Antibody variants against a DUF427 domain-containing protein

This site on a DUF427 domain-containing protein posed a problem of mixed chemistry. A short helix, its flanking loops and nearby strands placed aromatic and aliphatic side chains beside amides, acids and exposed backbone. Covering nonpolar surface generally favors binding, but polar groups buried along with it lose their water and need new partners.

Target sequence: MAKAVWKGATLAESDRYEVVEGNVYFPPEALNQAYFQPSDTHTVCGWKGTASYYPIVVNGEVNRDAAWYYPDPKPAAANIKGYVAFWRGVQVTR

Starting antibody Fv: VH: QVQLVQSGAEVKKPGASVKVSCKAFGYTFGHYNMHWVRQAPGQGLEWVGWINLNSGVTNYAQKFQGRVTMTRDTSISTAYMELSRLRSDDTAVYYCARYNVVRNHLGIWGQGTMVTVSS VL: DIQMTQSPSSVSASVGDRVTIACRASESIGTKLNWYQQRPGKAPQLLIYAASALHSGVPSRFSGSGSGTDFTLTINSLQPEDFATYYCQQITLSQVTFGGGTKLEIK

The predicted pose of the binder on its target:
């Protein structure tokens, strides 16, 4: 069971997940999407493709771009298409 | 078997209110925003607004400000849309639809609720 | 506010034909454009998101393209079940806008 927590809020929890480069990637159905907002922030990974980001909002407090995902990954990362990973102080356990 | 099941058809007179329900099955209800979209007979799709089912925060299309109220009851996984001071041009099918923030789309829709407003 | 304009408003075609449907946004929306199919008497169903990504279970004869303001839905080799109305859509937290729809009819 993998879990992502920030400021006492469970952002994601799943017994299904992928691990890529040490990061836990949660399936989109495991997210409490009500804590997420869309963002136009992107970065490029040479082998995974273009990452998109979410701000996380808990009780009005914003953690900018604290989650990332690959909506259209390159073939080598096809197993994480749409899966979400966390950073910036989000506690991830497995 | 993710699905949204809406309440049955309603017939109302001008000036009345209607409250449409949308019950969620097969997923965690409070994890998603819920949108409401309507379609007048023979016409296109028109956005009414959304509710954050976790917090209860809402955002309504300007056309409906002051006439629409969106609520939810998390204990029965049900979202509601209430439209007041009805007029004949509110005659439409009203849909609930689940928002997916990861892919930025409305991927799961209720079957629709016909609301007819006539004298 | 963003306006979405679809063309044509209707099109007649035969099974096996290739059809294209256009959608234009009044300002750039990047690739944040979705396409929906609505069969008569049914709720809309998602076909394509992010301008070109096929939703799960959607046949490969459907494809989407475009970015910025100009977008196209293409249906290759029409099937009987494809005769429906198609809507483009943009969506943000503050605004959701659908195109006016394109009704695809059997010739």
């Amino acid at each position: 069971m993998a879990k992502a927590v920030w400021k006492g809020a469970t952002l994601a929890e799943s017994d299904r997940y992928e691990v890529v480069e040490g990061n836990v990637y949660f399936p989109p159905e495991a997210l409490n999407q009500a804590y997420f907002q869309p963002s136009d922030t992107h970065t490029v990974c040479g082998w995974k493709g273009t990452a998109s980001y979410y701000p996380i909002v808990v009780n009005g407090e914003v953690n900018r771009d604290a989650a990332w995902y690959y909506p259209d990954p390159k073939p080598a990362a096809a197993n994480i298409k749409g899966y979400v990973a966390f950073w910036r102080g989000v506690q991830v356990t497995r | 078997q993710v699905q949204l099941v809406q309440s049955g058809a309603e017939v109302k007179k001008p000036g009345a209110s209607v409250k449409v329900s949308c019950k969620a099955f097969g997923y965690t209800f409070g994890h998603y925003n819920m949108h409401w979209v309507r379609q007048a007979p023979g016409q296109g799709l028109e956005w009414v607004g959304w509710i954050n089912l976790n917090s209860g925060v809402t955002n309504y299309a300007q056309k409906f400000q002051g006439r629409v109220t969106m609520t939810r009851d998390t204990s029965i996984s049900t979202a509601y849309m209430e439209l007041s001071r009805l007029r004949s041009d509110d005659t439409a099918v009203y849909y609930c639809a689940r928002y997916n923030v990861v892919r930025n789309h409305l991927g799961i829709w209720g079957q629709g609720t016909m609301v007819t407003v006539s004298s | 506010d963003i306006q979405m304009t679809q063309s044509p408003s209707s099109v007649s075609a035969s099974v096996g034909d290739r059809v294209t449907i256009a959608c234009r946004a009044s300002e750039s929306i990047g690739t944040k454009l979705n396409w929906y199919q609505q069969r008569p008497g049914k709720a809309p169903q998602l076909l394509i998101y992010a301008a070109s990504a096929l939703h799960s279970g959607v046949p490969s004869r459907f494809s989407g393209s475009g970015s910025g303001t100009d977008f196209t839905l293409t249906i290759n080799s029409l099937q009987p079940e494809d005769f429906a109305t198609y809507y483009c859509q943009q969506i943000t937290l503050s605004q959701v806008t659908f195109g006016g729809g394109t009704k695809l009819e059997i010739k």

Every structure and effect on binding described here came from computation rather than experiment. Antibody residues are marked heavy or light and numbered sequentially along each chain. Each variant was built on, and compared with, the best design so far, called the baseline.

At the start, heavy CDR-H1 and CDR-H2 met the target's helix, while heavy V101 and V102 in CDR-H3 lay against its aromatic residues. Light L93 rested on target Q37 and P38, and light K32 formed a salt bridge with target D40.

1. Carrying heavy N54->L, the modelled complex appeared about as stable as the baseline. The CDR-H2 asparagine had rested against target A34, and leucine reached target Y35 as well. That extra nonpolar contact brought no evident benefit, so asparagine stayed.

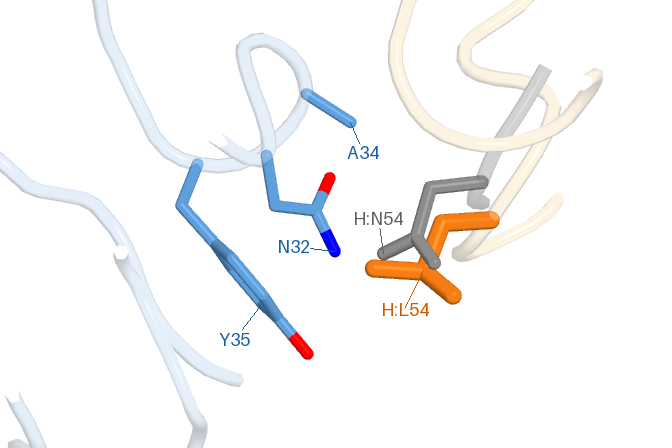
Heavy N54->L is shown near target N32, A34 and Y35, with the old side chain gray, the new one orange and target residues blue. Only one of the repeated predictions is pictured each time, with dashes for its possible hydrogen bonds; a bond that most other predictions lack is treated as absent in the text.

2. Given heavy N52->I, the antibody was predicted to bind worse. This CDR-H2 asparagine had hydrogen-bonded to the backbone of target A34, which an isoleucine side chain cannot do. Isoleucine could not be placed reliably, so the structural cause remained uncertain, and the mutation was dropped.

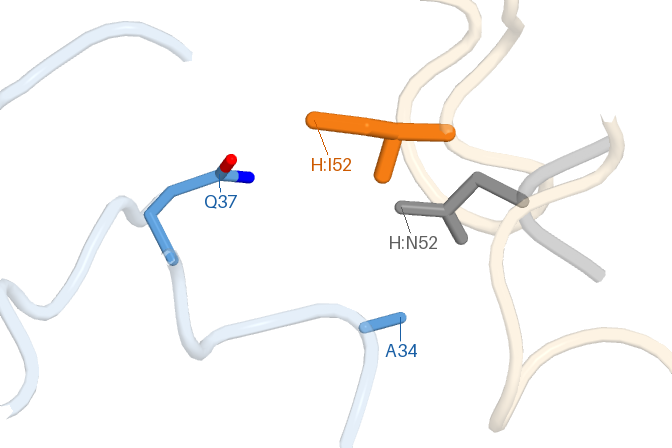
Heavy N52->I is shown with target A34 and Q37.

3. In the heavy V102->L variant, the predicted hold on the target was far stronger. Valine had contacted target P28, Y54 and Y69. Leucine gave up P28 but reached target F36 and V84, while keeping both the packing against the tyrosines and the hydrogen bonds from its own backbone to them. The longer side chain probably filled this largely aromatic patch more completely. This variant became the baseline.

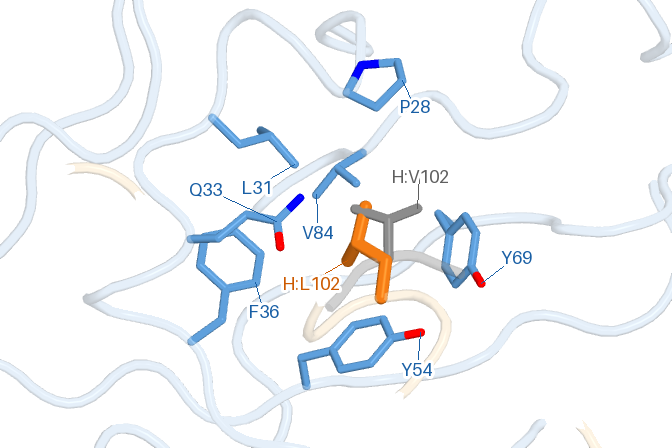
Heavy V102->L is shown among target P28, F36, Y54, Y69 and V84.

4. Heavy N100->S reduced predicted binding. Both residues at this CDR-H3 position only grazed target Q33, and heavy L102 even gained contact with that glutamine. The contacts did not explain the loss, and asparagine was retained.

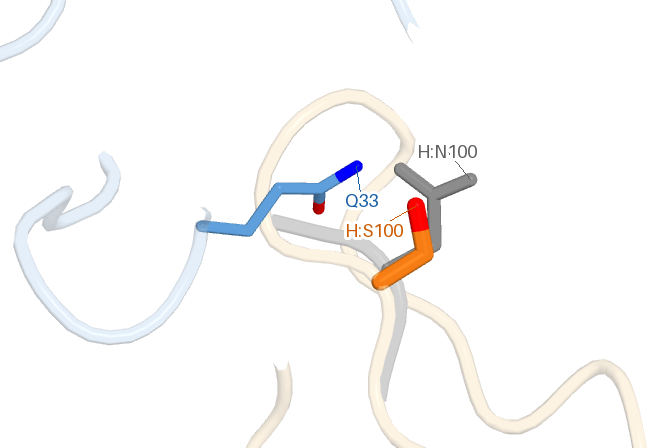
Heavy N100->S is shown beside target Q33.

5. When heavy Y32->F was introduced, the computed complex was essentially no different in stability. Either ring in CDR-H1 lay against target Q33, suggesting that the tyrosine hydroxyl contributed little. The baseline kept tyrosine.

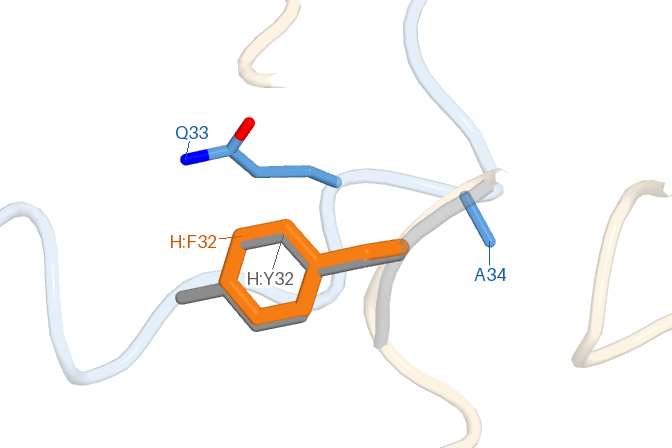
Heavy Y32->F is shown with target Q33 and A34.

6. With heavy N52->L, the modelled complex appeared far less stable. Leucine lost the hydrogen bond to the backbone of target A34 and scarcely reached that residue. A bond that heavy N54 made to target Y35 in this baseline also disappeared, so the disturbance seemed to spread along CDR-H2. The mutation was set aside.

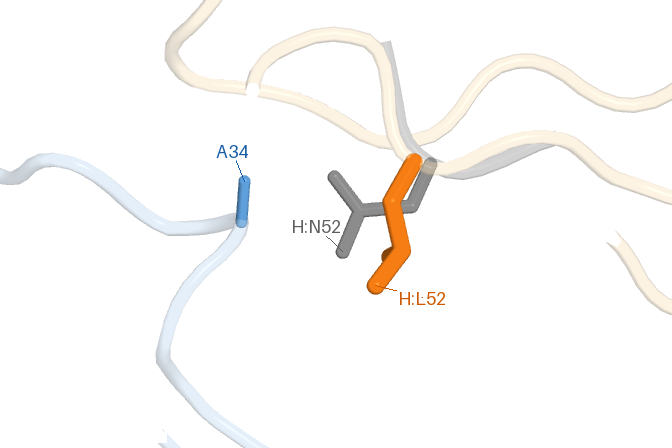
Heavy N52->L is shown beside target A34.

7. Given heavy H31->T, the antibody was expected to bind far worse. In CDR-H1, histidine had packed against target L31 and N32 and hydrogen-bonded to the L31 backbone, while its own backbone bonded to that of target Q33 and A34. Threonine had no dependable modelled position. It may have been too short to replace the ring's contacts, and histidine stayed.

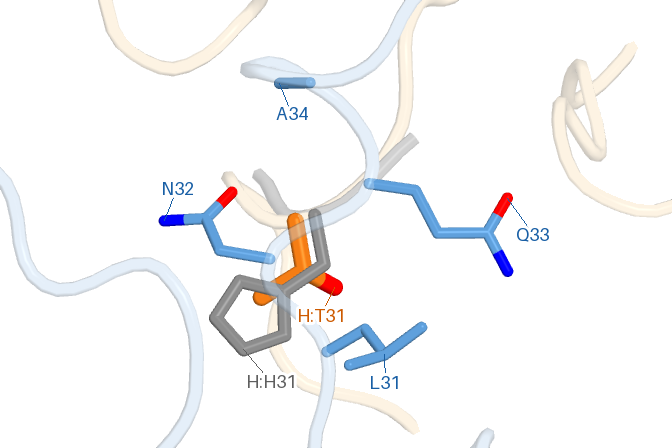
Heavy H31->T is shown with target L31, N32, Q33 and A34.

8. In the variant combining heavy L102->I, heavy N104->Y and light K32->R, the predicted hold was far weaker. Isoleucine kept the aromatic contacts but exchanged target V84 for L31 and Q33. Heavy N104 had made no steady contact, whereas tyrosine lay on target P38 and bonded to the backbone of target S39. Light R32 bonded to that backbone too and preserved the salt bridge to target D40. Meanwhile, heavy V101 lost target P38. Disturbed CDR-H3 packing may have outweighed the new bonds, but no single mutation could be blamed, and none was kept.

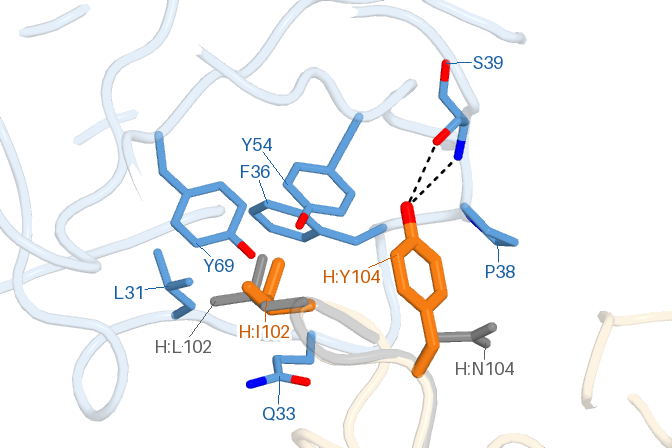
Heavy L102->I and heavy N104->Y are shown with target F36, P38, S39, Y54 and Y69.

9. Together, heavy G30->S, heavy N54->T and light A53->R improved predicted binding. Serine, like glycine, only brushed target N32 and A34. Heavy N54 had packed against target A34 and bonded to Y35, whereas threonine bonded to target N32 and packed against Y35. In CDR-L2, arginine formed a salt bridge with target D72 where alanine had made no lasting contact. The charge pair and the rearranged CDR-H2 contacts were both plausible contributors, though neither was tested alone. All three mutations entered the baseline.

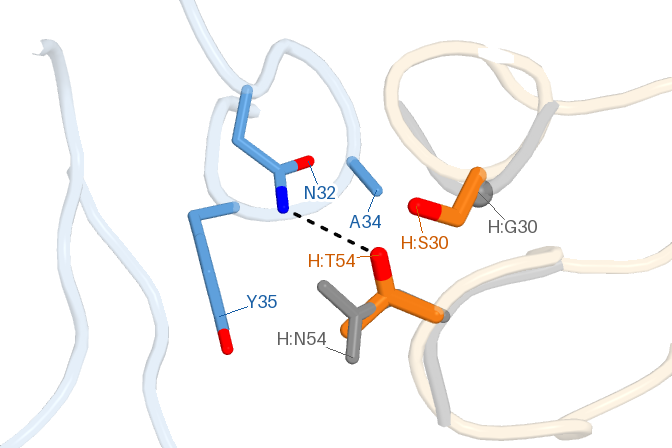
Heavy N54->T and heavy G30->S are shown with target N32, A34 and Y35.

10. When heavy T54->Q, heavy Y99->G and light Q95->S were introduced, the computed complex was far weaker. Glutamine kept threonine's contacts and added target A34, and light position 95 had no steady target contact either way. Heavy Y99 had skimmed target Q33 and P38, but glycine skimmed only Q33. Nearby, heavy V101 lost target Q33 and P38, and heavy L102 traded target V84 for Q33. Replacing a large ring with flexible glycine may have loosened CDR-H3, although that effect was not isolated. The baseline stood.

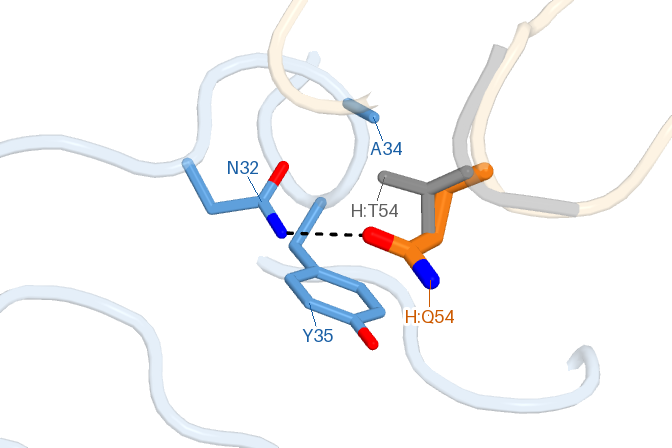
Heavy T54->Q is shown with target N32, A34 and Y35.

11. Carrying heavy S30->R, heavy N33->G and heavy L102->F, the modelled complex appeared less stable. Arginine grazed target N32 and A34 as serine had, and glycine lost asparagine's faint contact with A34. Phenylalanine retained all of leucine's partners, which by now included target L31, and added target Q33. A crowded ring or a more flexible CDR-H1 could have been responsible, but the contacts did not settle it. None of these mutations was carried forward.

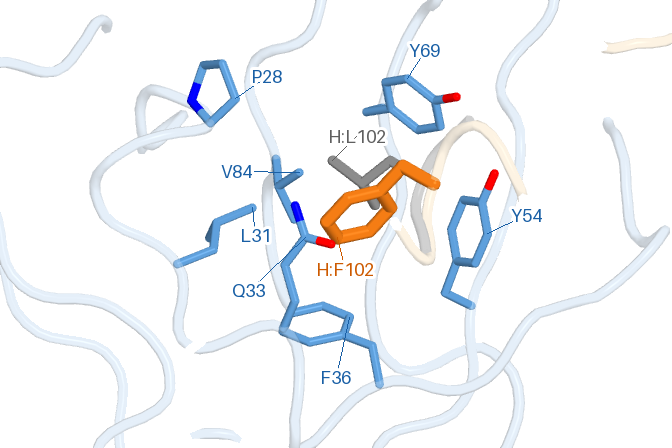
Heavy L102->F is shown among target L31, Q33, F36, Y54, Y69 and V84.

12. Given heavy N33->Y, the antibody was predicted to bind better. Asparagine had hardly reached target A34, whereas tyrosine packed against it and hydrogen-bonded to the backbone of target F36. Heavy N52 also gained packing against target A34, although heavy V101 lost its packing against target Q33 and heavy L102 lost target V84. Tyrosine probably suited the position because its ring could span the gap and still offer a polar tip to the backbone. This became the baseline.

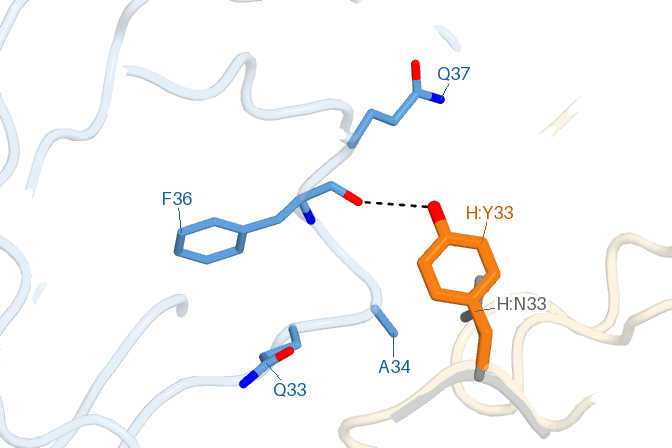
Heavy N33->Y is shown with target Q33, A34, F36 and Q37.

13. In the heavy R103->S variant, the predicted hold was about the same. Both side chains at this CDR-H3 position made only glancing contact with target Y69, so arginine's length and charge seemed to matter little. The baseline kept arginine.

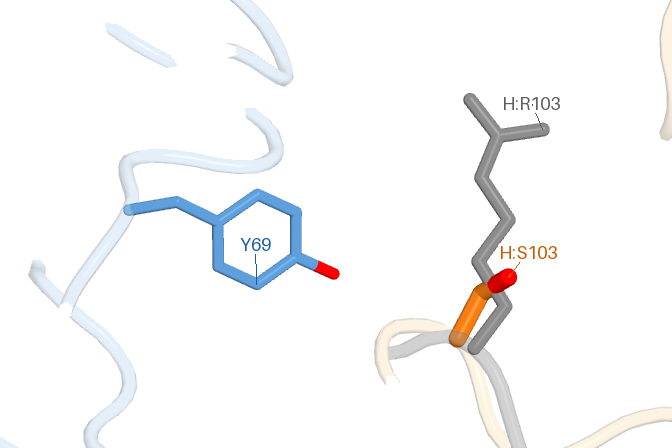
Heavy R103->S is shown beside target Y69.

14. Heavy S30->T did essentially nothing to predicted binding. Threonine remained at the fringe of target N32 and A34, where its extra methyl group apparently found little to cover. Serine stayed.

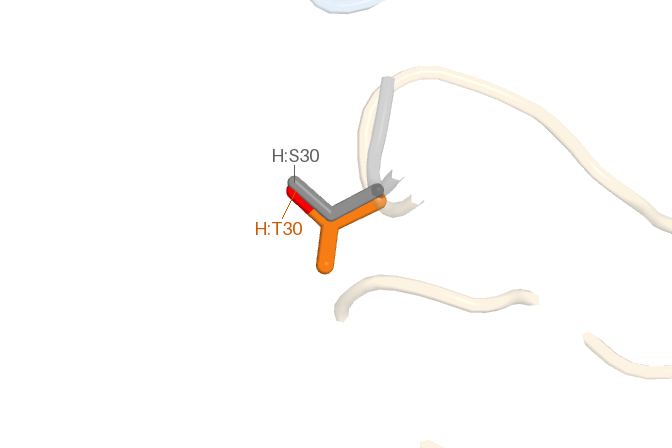
Heavy S30->T is shown with no target residue close enough to be drawn.

15. When heavy Y32->F was introduced again, now beside heavy Y33, the computed complex was about as tight as the baseline. The ring still rested on target Q33, supporting the inference that the hydroxyl was dispensable. Tyrosine was retained.

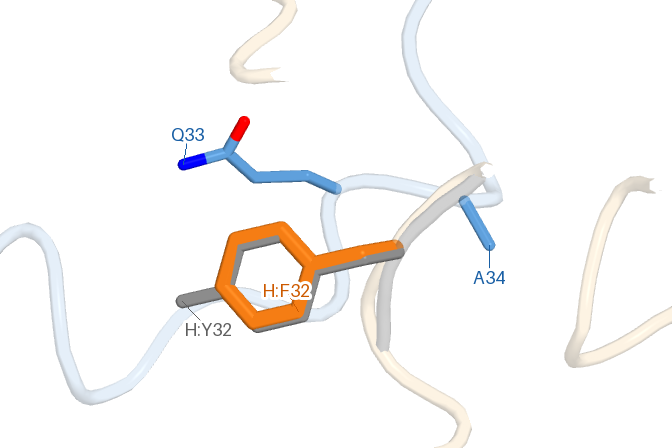
Heavy Y32->F is shown near target Q33 and A34.

16. With heavy N52->L on this later baseline, the modelled complex appeared less stable. Leucine preserved packing against target A34 but lost the bond to its backbone. Heavy Y33 also lost target A34, and heavy T54 lost both its bond to target N32 and its packing against Y35. Asparagine again seemed to support its neighbors, and it stayed.

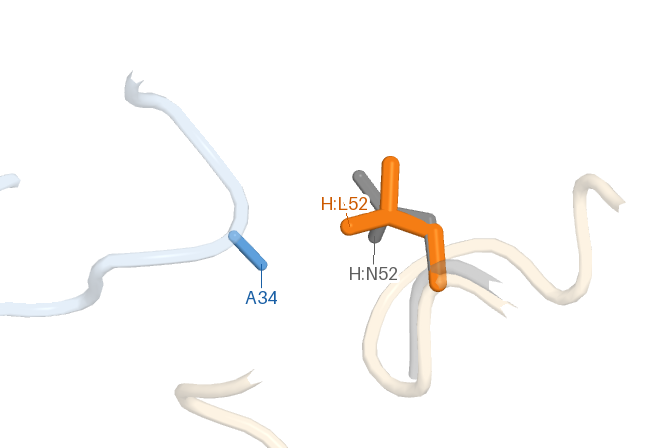
Heavy N52->L is shown near target A34.

17. Given heavy N52->Y, the antibody was expected to bind far worse. Tyrosine kept both the packing against target A34 and the bond to its backbone, yet heavy T54 lost its bond to target N32. Bonding to A34 was therefore not sufficient. As with leucine, a neighboring contact suffered, suggesting that asparagine's compact, polar shape suited the loop as a whole. The mutation was dropped.

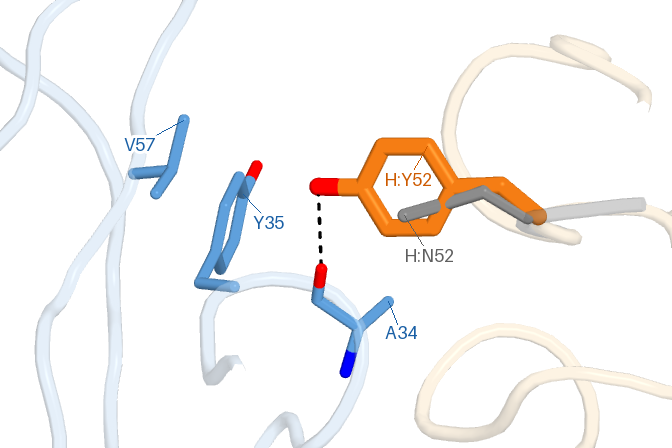
Heavy N52->Y is shown with target A34, Y35 and V57.

The best design overall was variant 12, which carried heavy G30->S, N33->Y, N54->T and V102->L together with light A53->R. It was predicted to bind far better than the start, and its interface was modelled with confidence.

Final sequence: VH: QVQLVQSGAEVKKPGASVKVSCKAFGYTFSHYYMHWVRQAPGQGLEWVGWINLTSGVTNYAQKFQGRVTMTRDTSISTAYMELSRLRSDDTAVYYCARYNVLRNHLGIWGQGTMVTVSS VL: DIQMTQSPSSVSASVGDRVTIACRASESIGTKLNWYQQRPGKAPQLLIYAASRLHSGVPSRFSGSGSGTDFTLTINSLQPEDFATYYCQQITLSQVTFGGGTKLEIK

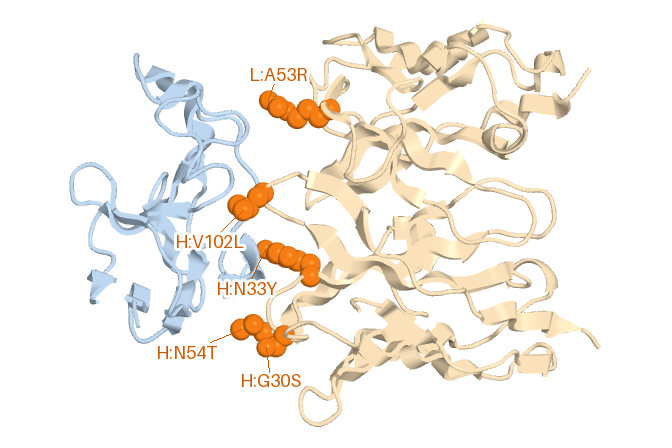
The whole final complex is shown with the target pale blue, the antibody pale orange and the side chains that differ from the start as orange spheres.

Against this target, the predictions favored hydrophobic packing supported by hydrogen bonds to exposed backbone. Leucine was the preferred residue at heavy 102, against target L31, F36, Y54 and Y69, with heavy V101 and light L93 covering the loop around target Q37 and P38. Around the helix, the predictions favored histidine at heavy 31, tyrosine at heavy 33 and asparagine at heavy 52, bonding to the backbone of target L31, F36 and A34, respectively. Either tyrosine or phenylalanine served at heavy 32. Light K32 and R53 supplied positive charges for target D40 and D72, and heavy T54 bonded to target N32, although light R53 and heavy T54 were favored only as part of a group. Heavy 30 and 103 tolerated the small polar replacements tried.

The predictions argued against hydrophobic or bulky residues at heavy 52, threonine at heavy 31 and serine at heavy 100. Isoleucine or phenylalanine at heavy 102 and glycine at heavy 33 or 99 also warranted caution, though they fared poorly only in combinations that left the cause open. Added contacts alone did not ensure better predicted binding, so each was best judged alongside what its neighbors gained or lost.